Reading substitutions in a minibinder for YdaF

The target is the putative ribosomal N-acetyltransferase YdaF from Alphaproteobacteria: MTEVIKTQRLVLRRFRREDSSRLVTLLNDLDVVRWLTVVPHPYDDADSTEFVDVMAAEDDAFAITQEENLIGCISTGSQLGYWVAKAFWGQGYVTETSRAMISRFFRSDQQELTSGYHVGNERSKAVLSKLGFKPNGQHRATARSTNEDVIIQGVLLRRVDWEAM

The starting binder has 84 residues: SSGEDWDRSYLRWQIKVLLYSLRRKLKKHPEKASDEDKERQKKLYDIFAGKPSSKGEEEAESASVEELRDILDFINRVLNEEAK

Predicted complex (target, then binder):
């Protein structure tokens, strides 16, 4: 609840009710949400309230903030998942925050961390490859925002490989 | 195999997230689904989301990839349906 993780440029904190209106603004961008399998378009107040009140804690999710402004989300609940608002792409923020979250995850006794990306999402593919994730199966899904079929490339990072970096 | 285990874990996570959305839709617009679909949604919610029982958790963890895909197809269909 009060856990805070600081990186070189960013602060990761738990979501709070005040984040709901900002989430609506940041996630009402189809360029962002088309890559997030379960996020609807349009994204409204009911969606953000449910995320903040229920799903964020279940996913062990952190708000990514820059100078106290919410710019994205990162979690390691069932797998490493993330998004950053489009205005903040191309600055290495996903890589920076993922390094912190992966290090936090492996302070437990877990031996592997999984993630996934939609085939065609070259930004996420590049980030996950740089972090040391390797291909680990595929499956079909329907992207909620576009109602289109997509292929999810699963990826895996082993603790021993992370620690050897 | 770890690839099959990843598939099931990822699919269960998707089901859980989408069931919160489906439950909210059907509470707000119950006319948009048949009685049969509403009953199935309630059972799935008790298994995969909300506060599942020990039996519910065991069912979710043992479901095959094919079963989980069928569940996702159901959820996506009802989420995208107009009123019935």
């Amino acid at each position: 609840m009060t856990e805070v993780i600081k990186t070189q440029r960013l602060v990761l904190r738990r979501f709070r009710r005040e984040d709901s209106s900002r989430l609506v603004t940041l996630l009402n961008d189809l360029d962002v949400v088309r890559w997030l399998t379960v996020v609807p378009h349009p994204y409204d107040d009911a969606d953000s309230t449910e995320f903040v009140d229920v799903m964020a804690a279940e996913d062990d999710a952190f708000a990514i903030t820059q100078e106290e402004n919410l710019i994205g989300c990162i979690s390691t609940g069932s797998q490493l998942g993330y998004w950053v608002a489009k205005a903040f792409w191309g600055q290495g923020y996903v890589t920076e925050t993922s390094r912190a979250m992966i290090s936090r995850f492996f302070r437990s006794d877990q031996q592997e961390l999984t993630s996934g990306y939609h085939v065609g999402n070259e930004r996420s593919k590049a980030v996950l490859s740089k972090l040391g994730f390797k291909p680990n199966g595929q499956h079909r899904a329907t992207a909620r925002s576009t109602n289109e079929d997509v292929i999810i490339q699963g990826v895996l990072l082993r603790r021993v490989d992370w620690e050897a970096m | 195999s770890s690839g099959e285990d990843w598939d099931r874990s990822y699919l269960r996570w998707q089901i859980k997230v989408l069931l919160y959305s489906l439950r909210r839709k059907l509470k707000k617009h119950p006319e948009k689904a048949s009685d049969e679909d509403k009953e199935r949604q309630k059972k799935l919610y008790d298994i995969f989301a909300g506060k599942p029982s020990s039996k519910g958790e065991e069912e979710a963890e043992s479901a095959s990839v094919e079963e989980l895909r069928d569940i996702l197809d159901f959820i996506n269909r009802v989420l995208n349906e107009e009123a019935k």

The binder's first helix lies across the site. Its W6 and Y10 rest on target strands around H139 and I152, its middle covers the target loop residue V38, and its K16 and R24 meet acidic helical residues of the target. Binder helix 4 reaches target N147. All structures and binding effects here are computed predictions, not measurements.

Each step alters the working design, the best binder so far. Substituted residues always belong to the binder, and their contact partners to the target.

Problem. D7 and R69 both graze target H139. Statement: D to A at position 7 with R to S at position 69 would impair recognition of the target. True?

Solution. Not true; predicted recognition improves greatly, and both substitutions are kept. A7 rests against H139, S69 hydrogen-bonds to it, and binder G3 and W6 gain hydrogen bonds to target N136 and the S115 backbone, respectively. Smaller side chains may let the binder settle closer.

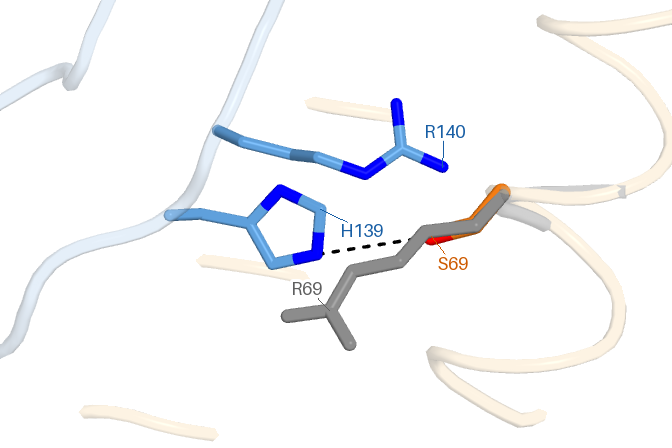
R to S at position 69, with the old side chain gray, the new one orange, and target H139 and R140 blue. Each close-up shows one of several predicted models, with close polar atoms joined by dashes; only those that persist from model to model count as bonds in the text.

Problem. The G3 backbone bonds to target N136, R24 touches A46 and forms salt bridges with D47 and E50, and D73 pairs with R140. Would G to K at position 3, R to M at position 24 and D to N at position 73 strengthen the grip?

Solution. No, the modelled grip weakens, so the working design stays. K3 touches G137, M24 lies against A46 and E50, and N73 has no stable partner. The lost salt bridges are a plausible cause.

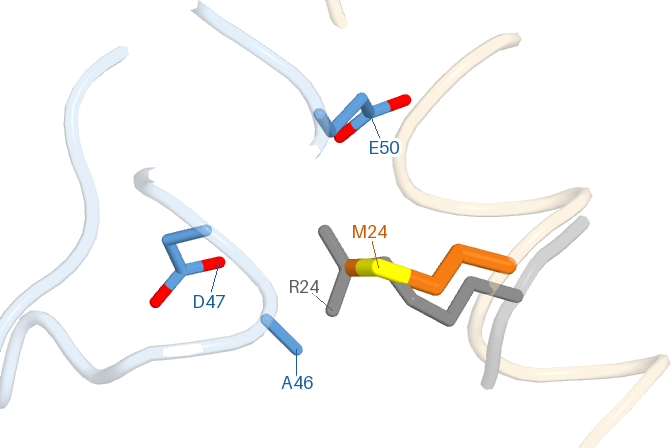
R to M at position 24, beside target A46, D47 and E50.

Problem. G3 bonds to target N136, while W13 covers V38 and hydrogen-bonds to D59. Is binding better after G to Y at position 3 and W to R at position 13, or not?

Solution. Not better; predicted binding is about unchanged, and neither is kept. Y3 meets G137 and the Q138 backbone, and R13 forms a salt bridge with D59. These gains may offset packing lost by binder W6.

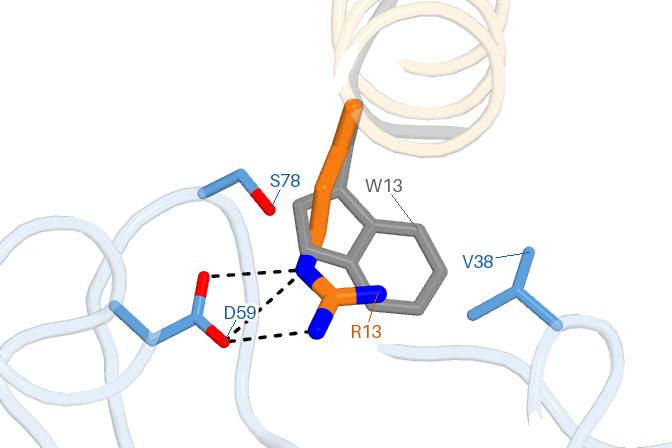
W to R at position 13, near target V38, D59 and S78.

Problem. Y10 hydrogen-bonds to target T37 and leans on I152; L11 touches H139. Do Y to S at position 10 and L to M at position 11 strengthen or weaken the complex?

Solution. They strengthen the predicted complex, and both carry forward. S10 hydrogen-bonds to H139, while M11 keeps leucine's contact. A small polar group probably suits the space beside this histidine.

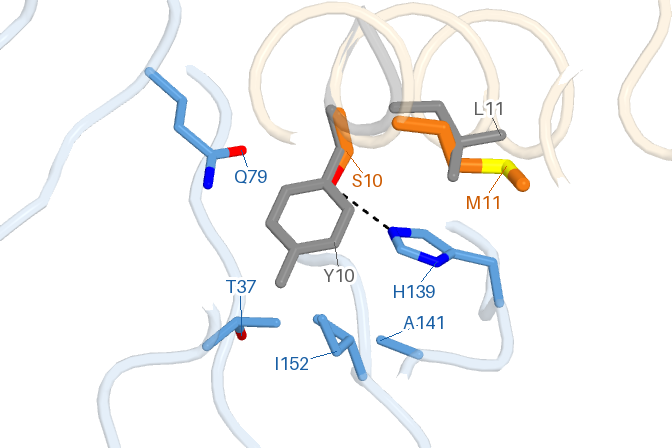
Y to S at position 10 and L to M at position 11, with target T37, Q79, H139 and I152.

Problem. M11 touches target H139, and K16 pairs with E58. Statement: M to L at position 11 with K to L at position 16 would impair recognition. True?

Solution. Not true; computed recognition stays steady, and the working design stands. L11 still touches H139, and L16 trades the salt bridge for nonpolar contact with M55, suggesting that the bridge is replaceable.

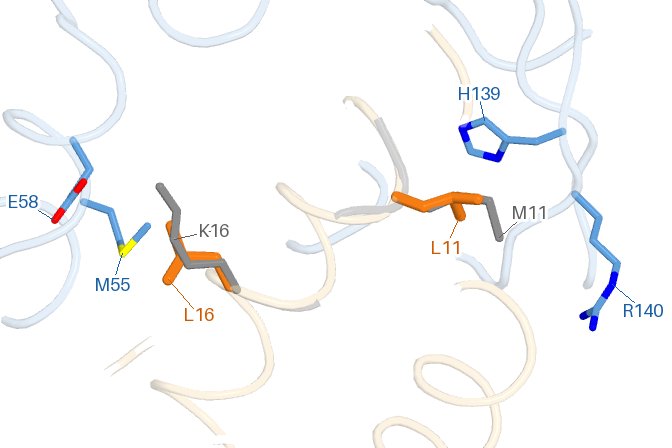
M to L at position 11 and K to L at position 16, with target M55, E58 and H139.

Problem. L18 sits against target V38, and L79, in helix 4, against R144. Would L to M at position 18 and L to V at position 79 strengthen the grip?

Solution. No, predicted binding stays roughly where it was, and neither is adopted. M18 reaches both V38 and R144, perhaps compensating for the shorter V79, which only brushes R144.

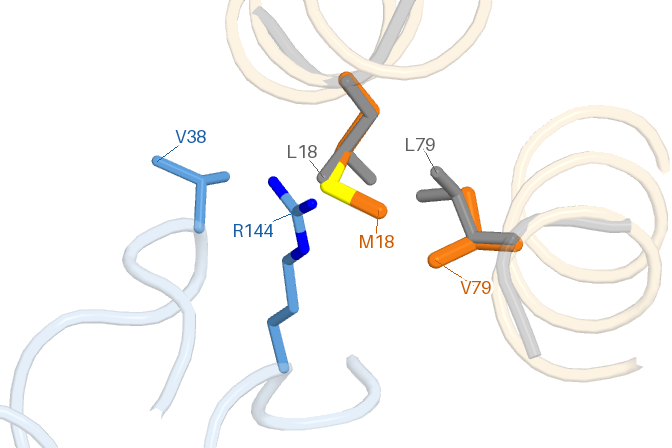
L to M at position 18 and L to V at position 79, with target V38 and R144.

Problem. M11 touches target H139, K16 pairs with E58, and S21 hydrogen-bonds to R144. Is binding better after M to I at position 11, K to A at position 16 and S to N at position 21, or not?

Solution. Not better; modelled binding is much the same, and none is kept. I11 holds H139, N21 bonds to E50 and R144, and A16 has no lasting contact. Binder K25 nears the similarly charged R144. Gains and losses may cancel.

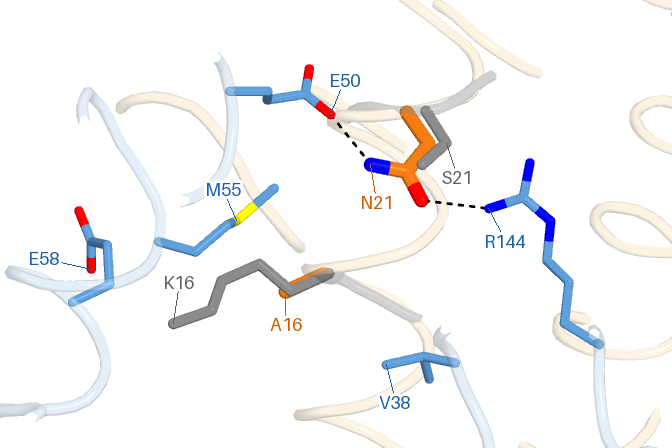
S to N at position 21 and K to A at position 16, with target E50, E58 and R144.

Problem. K16 pairs with target E58, and L18 covers V38. Do K to R at position 16 and L to E at position 18 strengthen or weaken the complex?

Solution. They do neither in the prediction and are set aside. R16 bridges to E58 and D59, while E18 leaves V38 for R144. Added charge pairing may balance lost nonpolar contact.

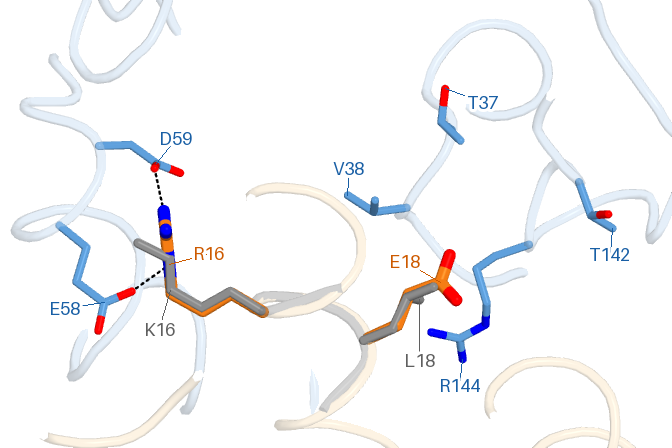
L to E at position 18 and K to R at position 16, with target V38, E58, D59 and R144.

Problem. S10 and M11 contact target H139, while W13 covers V38 and bonds to D59. Statement: S to H at position 10, M to Y at position 11 and W to N at position 13 would impair recognition. True?

Solution. True, predicted recognition suffers greatly, and all are dropped. H10 bonds to Q79 and H139, and Y11 to the R140 backbone, but N13 hardly reaches D59 or S78. Binder G3 loses its bond and W6 some packing, so the new rings may displace the start of the helix.

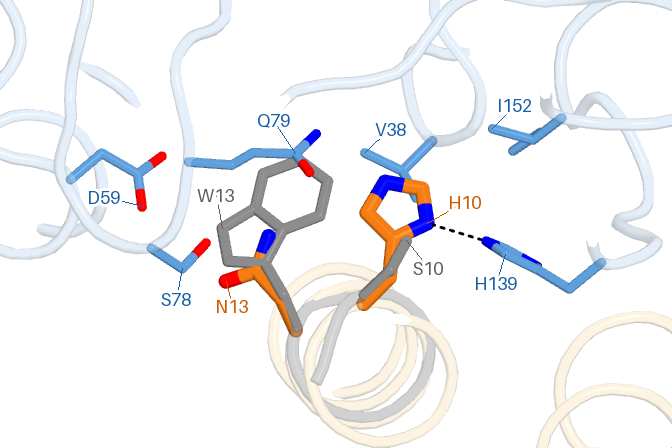
S to H at position 10 and W to N at position 13, with target V38, D59, Q79 and H139.

Problem. S10 hydrogen-bonds to target H139, M11 rests on it, and E82, in helix 4, has no regular partner. Would S to D at position 10, M to L at position 11 and E to I at position 82 strengthen the grip?

Solution. Yes, predicted binding strengthens, and this becomes the working design. D10 bonds to Q79 as well as H139, L11 retains H139, and binder L18, N76 and N80 gain contacts with target R144. Aspartate's compact, branched end may suit its polar neighbours. I82 makes no lasting contact, so any contribution from it is unexplained.

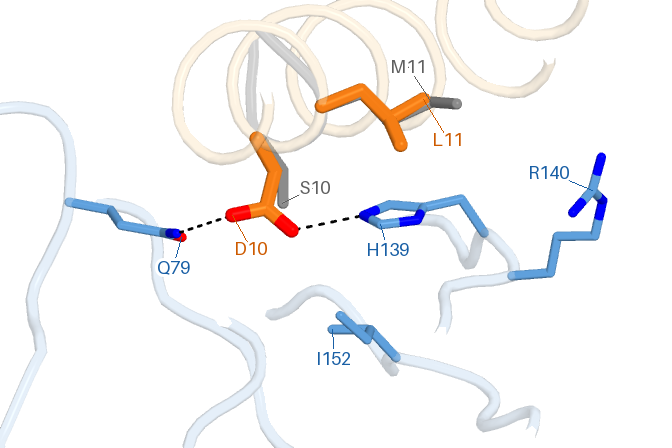
S to D at position 10 and M to L at position 11, with target Q79, H139, R140 and I152.

Problem. W6 nestles among target T114, G137 to H139 and I152 to G154. Q14 touches T37 and V38, and Y20 meets V54, M55 and E58. Is binding better after W to T at position 6, Q to W at position 14 and Y to W at position 20, or not?

Solution. Not better. It is predicted to be far worse, and none is kept. W14 adds H139, A141 and I152, and W20 keeps its neighbours without the E58 hydrogen bond, but T6 reaches only T114 and N136. Removing the broad ring from the strands probably outweighs the additions.

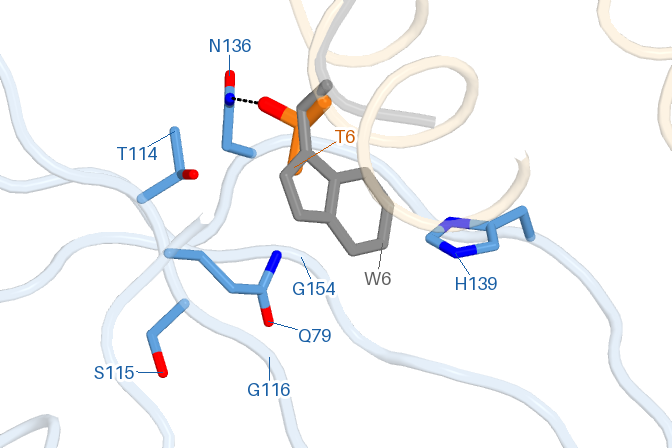
W to T at position 6, among target T114, S115, N136, H139 and G154.

Problem. D10 bonds to target Q79 and H139, L18 touches V38 and R144, and D73 pairs with R140. Do D to Y at position 10, L to Y at position 18 and D to A at position 73 strengthen or weaken the complex?

Solution. They weaken the modelled complex and are discarded. Both tyrosines hydrogen-bond to T37, but aspartate's bonds at position 10 vanish, and helix 4 loses polar links to target R140, R144 and N147. Extra aromatic contact apparently cannot replace these.

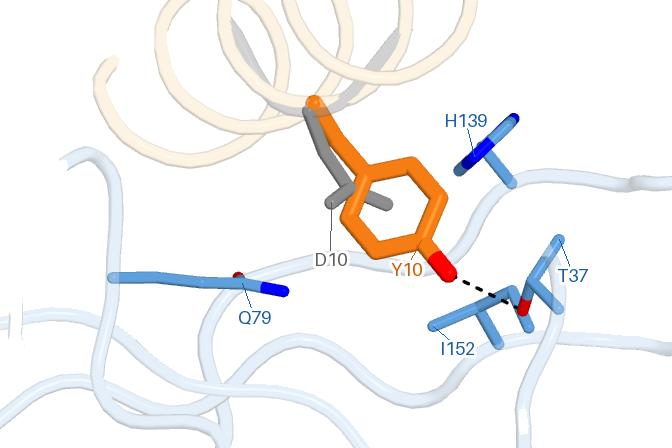
D to Y at position 10, beside target T37, Q79, H139 and I152.

Problem. G3 bonds to target N136, and K16 pairs with E58. Statement: G to K at position 3 with K to E at position 16 would impair recognition. True?

Solution. True, computed recognition falls sharply, and the working design stays. E16 puts negative charge beside E58. K3 lies against N136 and G137 without the backbone bond, and binder S2 and W6 lose contacts. Repulsion and a disturbed helix tip may both contribute.

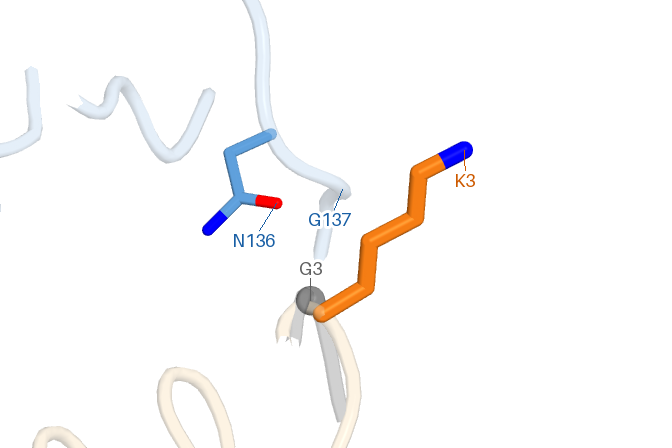
G to K at position 3, near target N136 and G137.

Problem. R24 touches target A46 and bridges to D47 and E50, while L79 rests on R144. Would R to A at position 24 and L to K at position 79 strengthen the grip?

Solution. No, the predicted grip weakens, and neither is retained. A24 merely skims E50, K79 brings positive charge near R144, and binder D73 and N80 lose their polar contacts. Poorer charge matching is the likely reason.

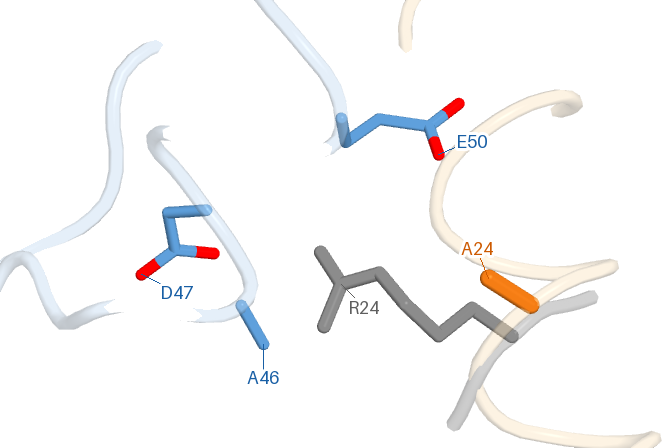
R to A at position 24, beside target A46, D47 and E50.

Problem. W13 now only grazes target D59 and S78, and Q14 touches T37 and V38. Is binding better after W to Y at position 13 and Q to L at position 14, or not?

Solution. Not better; expected binding is about unchanged, and the working design stands. Y13 hydrogen-bonds to D59, and L14 keeps glutamine's partners, suggesting that position 14 needs no polar tip.

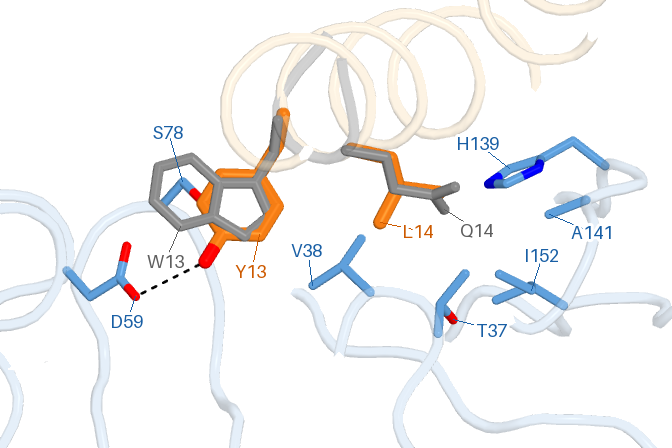
Q to L at position 14 and W to Y at position 13, with target T37, V38, D59 and S78.

The best design overall, predicted to bind far better than the start, carries A7, D10, S69 and I82: SSGEDWARSDLRWQIKVLLYSLRRKLKKHPEKASDEDKERQKKLYDIFAGKPSSKGEEEAESASVEELSDILDFINRVLNEIAK

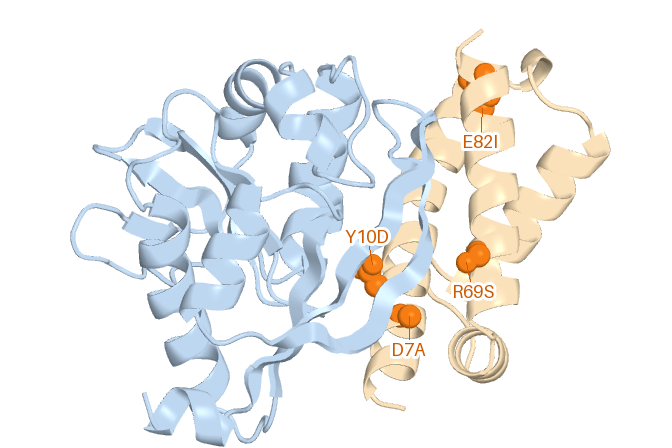
The final complex, with the target pale blue, the binder pale orange and side chains that differ from the start as orange spheres.

Because the substitutions come in groups, lessons about single positions are inferences. Against the target's strands, the predictions favor a broad aromatic at binder position 6, small residues at 7 and 69, and a compact polar residue at 10, ideally aspartate facing target Q79 and H139. Leucine, methionine or isoleucine serves at 11. Binder V17, L18 and Y20 cover the target's nonpolar V38, V54 and M55. The favored design also keeps binder R24 against target D47 and E50, binder D73 against target R140, and binder N76, L79 and N80 around target R144.

There is latitude at binder positions 13 (tryptophan, tyrosine or arginine), 14 (glutamine or leucine), 16 (positive or neutral) and 18 (leucine, methionine or glutamate). The predictions disfavor designs that shrink W6, put rings at 10 or lysine at 3, remove the salt bridges at 24 and 73, or place like charges opposite the target at 16 and 79.